An arginine on one strand of the target, an alpha/beta fold hydrolase from Pseudomonadota, placed a positive charge among tyrosines, histidines and a leucine-bearing helix end. The binder facing this site was a nanobody. All structures and binding outcomes here were computational estimates, and none was measured.

Target sequence: MSTFLYGAHVHANDIRQHYLRYGGHGPALILVPGITSPAITWGFVAERLGEKYDVYVLDVRGRGLSSSGPELAYDAETCAQDVNAFAAALNLGSYALLGHSMGARFALSAAALRP

Starting nanobody: EVQLQASGGGLVQPGGSLRLSCAASGITVSDYEISWYRQAPGKQREVVATIFTGGGTFYQDSVEGRFTISRDMAKNTVYLQMNSLKPEDTAVYFCNARLREDREADYWGQGTQVTVSS

Computed backbone of the complex, before any changes:
Amino acid sequence: MSTFLYGAHVHANDIRQHYLRYGGHGPALILVPGITSPAITWGFVAERLGEKYDVYVLDVRGRGLSSSGPELAYDAETCAQDVNAFAAALNLGSYALLGHSMGARFALSAAALRP
Amino acid sequence: EVQLQASGGGLVQPGGSLRLSCAASGITVSDYEISWYRQAPGKQREVVATIFTGGGTFYQDSVEGRFTISRDMAKNTVYLQMNSLKPEDTAVYFCNARLREDREADYWGQGTQVTVSS
Repeated sequence: MSTFLYGAHVHANDIRQHYLRYGGHGPALILVPGITSPAITWGFVAERLGEKYDVYVLDVRGRGLSSSGPELAYDAETCAQDVNAFAAALNLGSYALLGHSMGARFALSAAALRP
Repeated sequence: EVQLQASGGGLVQPGGSLRLSCAASGITVSDYEISWYRQAPGKQREVVATIFTGGGTFYQDSVEGRFTISRDMAKNTVYLQMNSLKPEDTAVYFCNARLREDREADYWGQGTQVTVSS
């Protein structure tokens, strides 16, 4: 059985952020893909994690179905702020971050910037 | 035992309004993540709006600003106020109650039909 629940957009950190949700039960987990990988390409990993976790896979700004364009900032701090704003907009409270490649840098920066 | 009863659907003109109700028994609505989903013929079910246990809300981009999810603790009921309805909002609407900490807590109500047509 697939653990995929839905895909949706949320406005956070002044952009439209797209994500895919899997599982819906267990600890909340935000996956932050690398800059070249849209959220949809994480399906196999997210499906498996969805068996135990409430999984949110982000499209980082400029990728997938999230906001993009030359007027946006793409520095690491801004991308890290996206992650924190995403979690706040969905009222997640407690959650873990997983990142890959450049997404790992954004996830670590987001954790460091949390108040 | 756990029952979610969705009601309030109907036929309405474009630009009109409807309020859907999800009356719960067997659970307390404030303890659960309550979502409205919709499914149009030939399409996959999609989330419309969610109210979290802490009272925070989430809306699908296509309905934000037009739909409002709320709850009435005294009546143990969650509402979806739908304003400025469009033909593309035509679907069967379902309510769902989910508790993150309990894998067995994933309850669905029967659907209520919303039809937006001139």

Numbering ran sequentially along each chain, without an antibody scheme. At the start, the binder's CDR1 met target Arg21, CDR2 lay against target Val10, Leu90 and Asn91, and CDR3 followed the target loop around His25. Each mutant carried edits to the binder and was compared with the parent, the best design up to then.

## Mutant 1: position 33

With Glu33 to Asp, the binder appeared to bind less tightly in the prediction. Glu33, in CDR1, had formed a salt bridge with target Arg21, whereas the mutant could not be placed reliably. Aspartate kept the charge but was one carbon shorter, so reach may have mattered. The parent stayed.

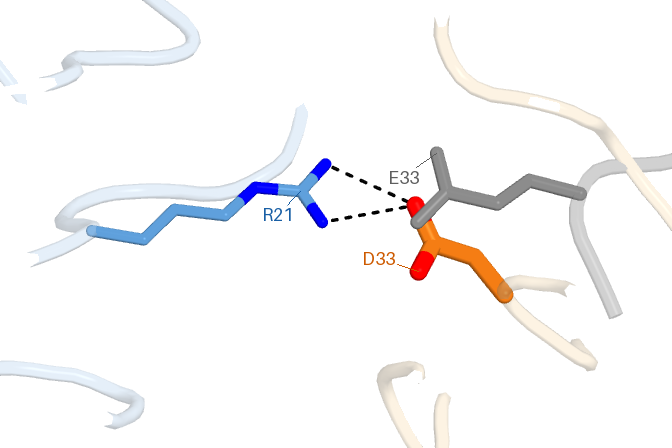
Glu33 to Asp beside target Arg21, with the old side chain gray, the new one orange and target residues blue. Throughout, dashed lines are the polar contacts of just the one model drawn; the discussion ignores those that don't recur across predictions.

## Mutant 2: position 58

With Phe58 to Ala, predicted binding improved. The CDR2 phenylalanine had rested against target Val10 and Leu90; the alanine met target Tyr19 in a shifted pose. Binder Thr53 gained a hydrogen bond to target Asn91, and binder Tyr59 paired backbones with target His9, though some contacts elsewhere lapsed. Removing the ring probably let CDR2 settle against the strand. This became the parent.

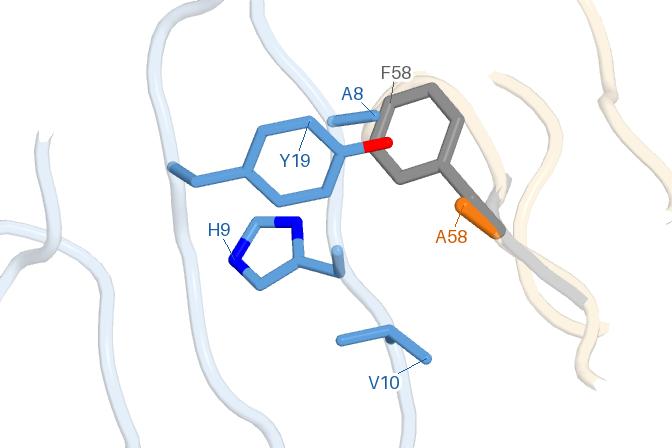
Phe58 to Ala near target Ala8, His9, Val10 and Tyr19, with the old binder laid onto the new pose.

## Mutant 3: position 54

My read on Gly54 to Thr was a probable loss in predicted affinity. The CDR2 glycine had only grazed target Asn91. Threonine made fuller contact there, and CDR3 added contacts with target Gly24 and His25, so the contacts did not explain the loss. The edit was dropped.

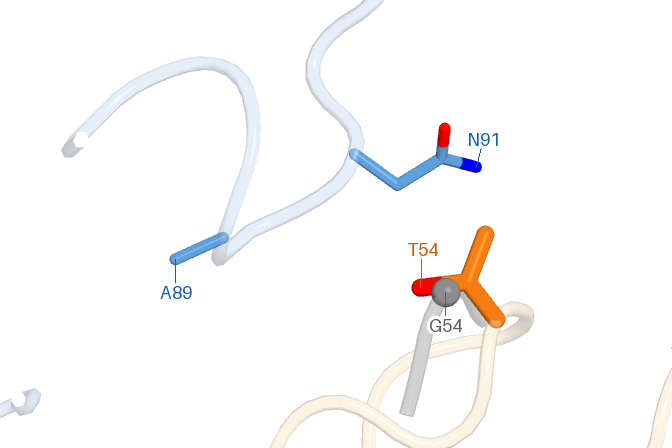
Gly54 to Thr beside target Ala89 and Asn91.

## Mutant 4: position 52

Seemingly, the Phe52 to Arg mutant's computed affinity was far lower than the parent's. Phe52, in CDR2, had leaned on target Leu90, and with arginine no credible complex emerged. A positive charge presumably suited neither that greasy surface nor nearby target Arg21. Phe52 stayed.

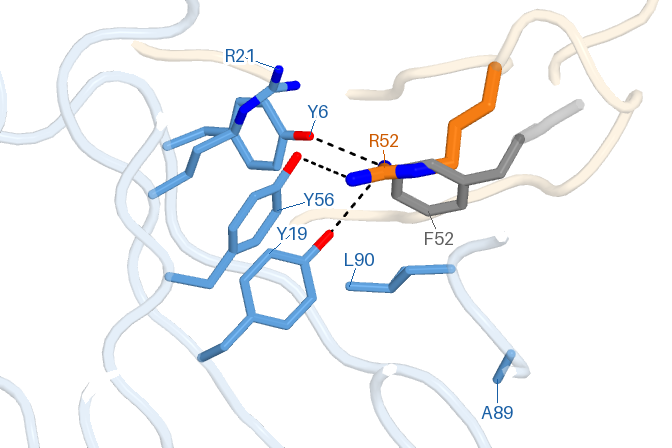
Phe52 to Arg among target Tyr6, Tyr19, Arg21, Tyr56, Ala89 and Leu90.

## Mutant 5: positions 33 and 52

When Glu33 to Gln and Phe52 to Met were made, modelled binding was much poorer. The binder's position became uncertain. Glutamine lacked the charge for the salt bridge to target Arg21, and methionine put a flexible chain where a ring had met target Leu90. Either could have been responsible, and neither was kept.

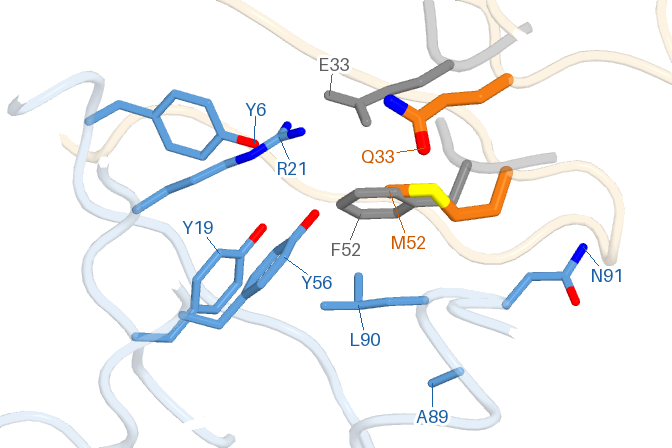
Glu33 to Gln and Phe52 to Met near target Tyr6, Tyr19, Arg21 and Leu90.

## Mutant 6: positions 33, 56 and 98

Note: Glu33 to Gln, Gly56 to Met and Arg98 to Asp were together expected to weaken the complex greatly. No dependable pose remained. In the parent, CDR2's Gly56 had brushed target Ala89, and CDR3's Arg98 had lain against target His25, close to the like charge of target Arg21. Any relief of that repulsion was apparently outweighed, perhaps by losing Glu33's salt bridge. All were discarded.

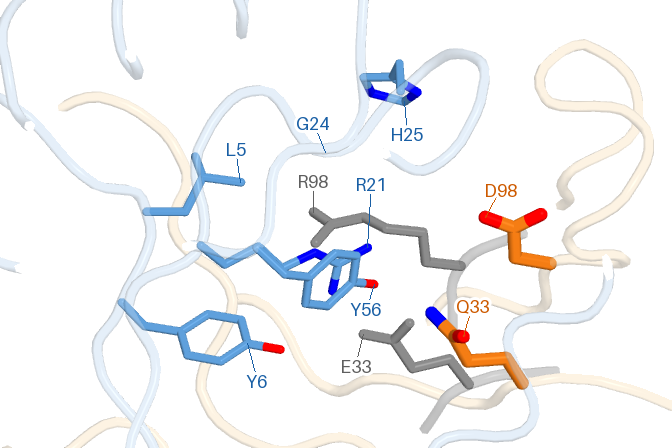
Arg98 to Asp and Glu33 to Gln near target Tyr6, Arg21, Gly24 and His25.

## Mutant 7: positions 52 and 103

With Phe52 to Val and Arg103 to His, the modelled binder appeared to bind about as tightly as before. Valine still met target Leu90, and the CDR3 histidine, like the arginine, met target His25. Small additions included a hydrogen bond from binder Glu33 to target Tyr6. Position 52 thus seemed able to do without a ring, at least in this pairing. The parent stood.

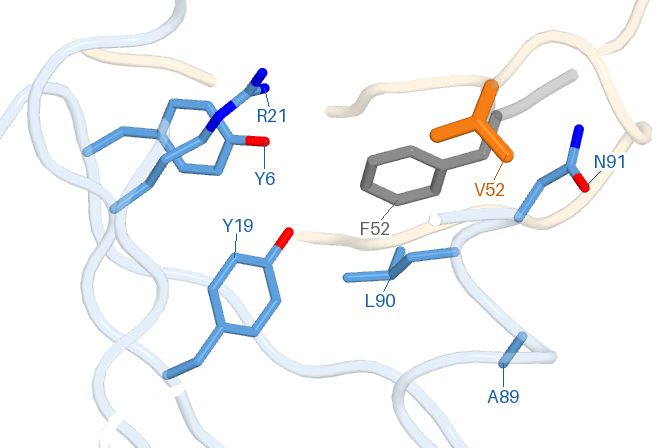
Phe52 to Val among target Tyr6, Tyr19, Arg21, Ala89, Leu90 and Asn91.

## Mutant 8: position 98

With Arg98 to Pro, predicted binding weakened sharply. Arginine had contacted target His25 despite neighbouring target Arg21; the proline mutant found no convincing placement. Proline restricts the backbone and lacks an amide hydrogen, so it may have distorted CDR3 as well as removing that contact. Arg98 was retained.

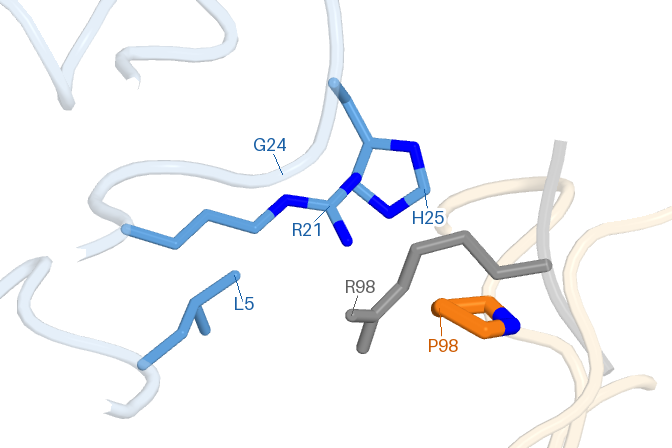
Arg98 to Pro laid onto the parent's pose, near target Leu5, Arg21, Gly24 and His25.

## Mutant 9: positions 57 and 59

My read on Thr57 to Leu with Tyr59 to Asp was a probable gain in predicted affinity. In CDR2, leucine only skimmed target His9 and Val10, much as threonine had. Asp59 preserved the backbone pairing with target His9 and added a salt bridge to target Arg16, the likelier source of the gain. Both edits entered the parent.

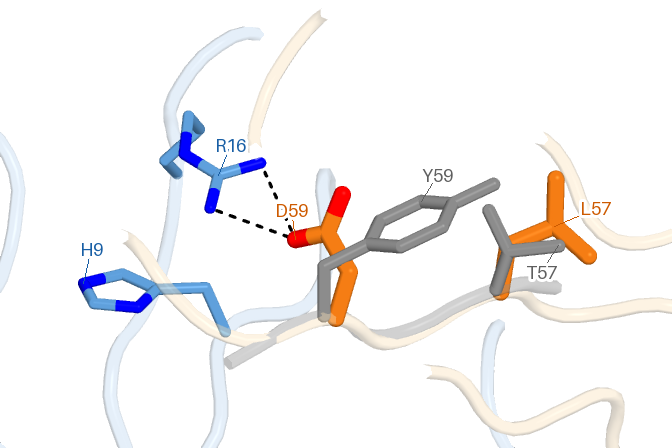
Tyr59 to Asp and Thr57 to Leu, with target His9 and Arg16.

## Mutant 10: positions 59 and 103

With Asp59 to Asn and Arg103 to Tyr, computed affinity seemed lower than the parent's. Asparagine kept the backbone bond to target His9 but lost the salt bridge to target Arg16. Tyrosine held the contact with target His25 and also reached target Gly26. This pointed to the charge at 59, although the paired edit prevented a clean test. Neither was kept.

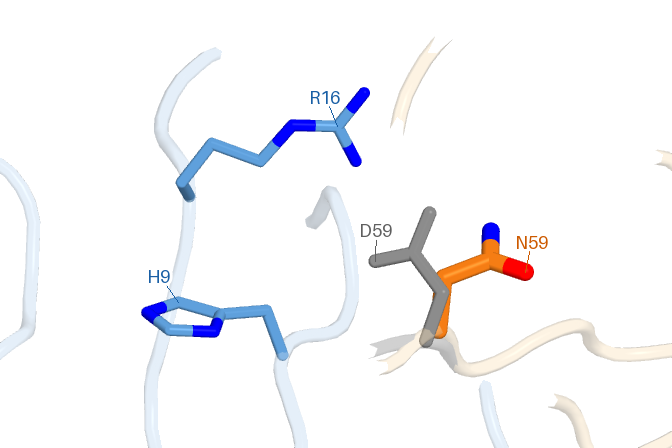
Asp59 to Asn beside target His9 and Arg16.

## Mutant 11: position 106

When Asp106 to Ala was made, predicted binding was comparable. The CDR3 aspartate had touched target His25, while alanine made no lasting contact. Binder Arg98 gained hydrogen bonds to target His25 and the backbone of target Gly24, possibly compensating. The parent was unchanged.

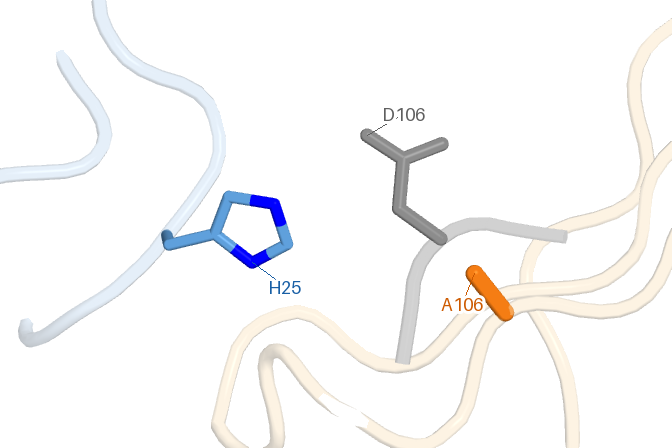
Asp106 to Ala beside target His25.

## Mutant 12: positions 33, 57 and 103

Note: Glu33 to Lys, Leu57 to Trp and Arg103 to Lys were expected to weaken the complex severely. Lys33 replaced the salt bridge with a like charge beside target Arg21. Trp57 gained contact and a backbone bond with target His11, but Lys103 lost target His25. The pose shifted, and binder Arg100 gave up its backbone bond to target Gly26. Charge reversal was a plausible cause, though not isolated. All were dropped.

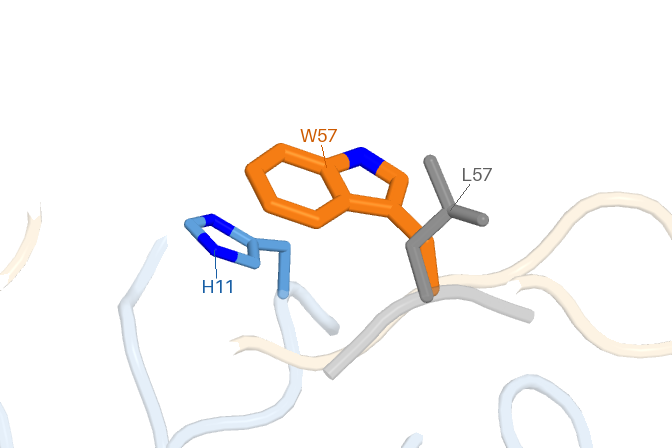
Leu57 to Trp beside target His11.

## Mutant 13: position 102

With Asp102 to Asn, the binder appeared to bind about equally well in the model. Both CDR3 side chains lay at the fringe of target His25, where the charge seemed to contribute little. Asp102 stayed.

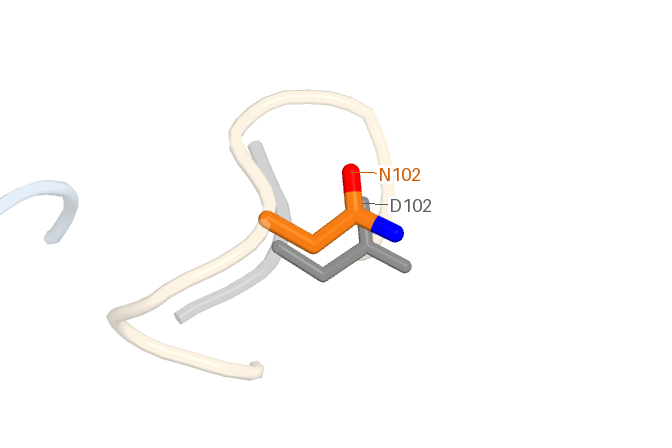
Asp102 to Asn, with no target residue close enough to be drawn.

## Mutant 14: position 58

With Ala58 to Phe, predicted binding weakened greatly. Alanine had fitted against target Tyr19, and restoring the ring left no trustworthy pose. The starting design had accommodated phenylalanine in a different pose, so the shifted arrangement, now with binder Leu57 and Asp59, probably lacked room for it. Ala58 stayed.

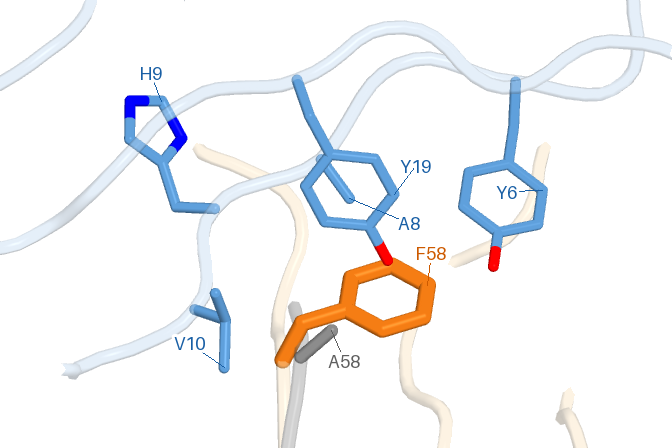
Ala58 to Phe among target Tyr6, Ala8, His9, Val10 and Tyr19.

## Mutant 15: positions 58, 99 and 100

My read on Ala58 to Trp, Leu99 to Asn and Arg100 to Thr was probably a large loss in predicted affinity. The complex could not be modelled with confidence. In CDR3, Leu99 had hydrogen-bonded through its backbone to target His25. Arg100 had contacted target His25, Ala28 and Asp54 and bonded to the backbones of target Gly26 and Leu92. Shortening it may have hurt, but tryptophan crowding target Tyr19 could have sufficed. None was kept.

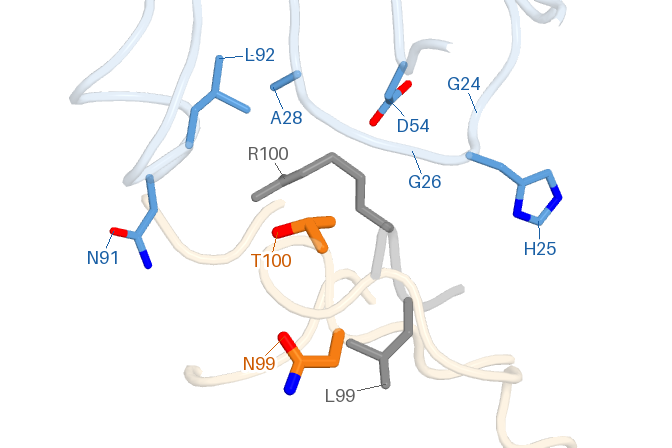
Arg100 to Thr and Leu99 to Asn near target His25, Gly26, Ala28, Asp54 and Leu92.

## Mutant 16: positions 54, 56 and 99

With Gly54 to Thr, Gly56 to Val and Leu99 to Asn, computed affinity seemed far higher than the parent's. Where glycine had grazed target Asn91, Thr54 nestled against it and target Ala89, hydrogen-bonding to the latter's backbone. Val56 traded glycine's backbone bond with target Ala89 for nonpolar contact with that residue and target Val10. Asn99 lost the backbone bond to target His25, but binder Arg98 and Asp106 gained hydrogen bonds to it.

Thr54 alone had fared worse in an earlier parent, so any benefit probably depended on its neighbours. No single edit could be credited, and all were carried forward.

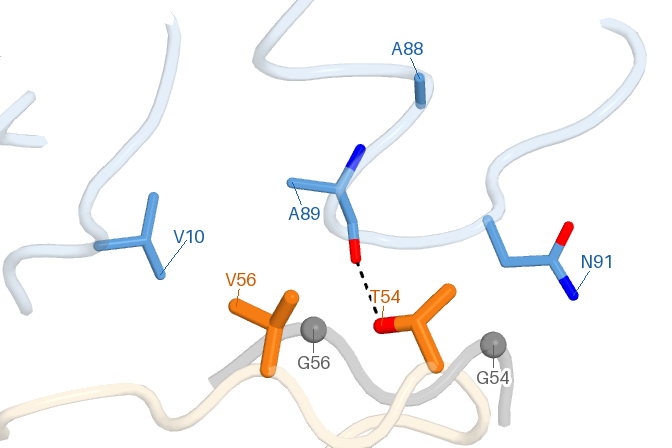
Gly54 to Thr and Gly56 to Val against target Val10, Ala88, Ala89 and Asn91.

## The resulting design

Mutant 16 was the best overall, with a confidently modelled interface and far better predicted binding than the start. It carried Thr54, Val56, Leu57, Ala58, Asp59 and Asn99.

Final nanobody: EVQLQASGGGLVQPGGSLRLSCAASGITVSDYEISWYRQAPGKQREVVATIFTTGVLADQDSVEGRFTISRDMAKNTVYLQMNSLKPEDTAVYFCNARNREDREADYWGQGTQVTVSS

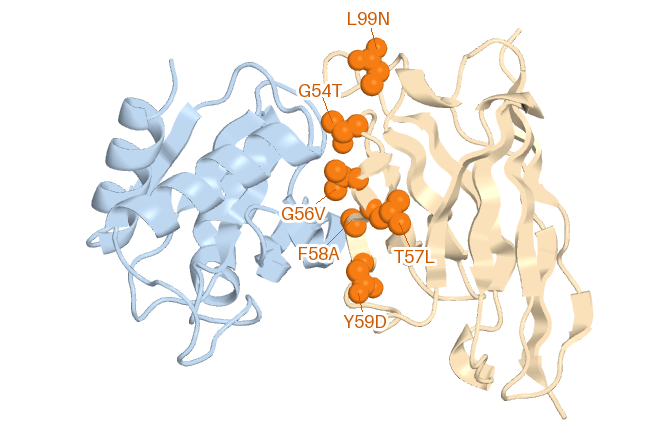
The whole final complex, target pale blue and binder pale orange, with side chains that differ from the start as orange spheres.

## What this target wanted

The predictions favored acidic binder residues opposite the target's arginines: glutamate at 33 for Arg21, and aspartate at 59 for Arg16, alongside backbone pairing with target His9. In CDR2 they favored a small residue at 58, a hydrophobic one at 52 against target Leu90, and Thr54 together with Val56 around target Ala89, a pair tested only alongside Asn99.

In CDR3, the favored designs kept Arg98 against target His25 and Arg100 bridging to target Asp54, while positions 102 and 106 tolerated the neutral replacements tried. The predictions argued against shortening Glu33, arginine at 52, proline at 98 and large rings at 58, and, from combined edits only, against neutralizing or reversing the charge at 33.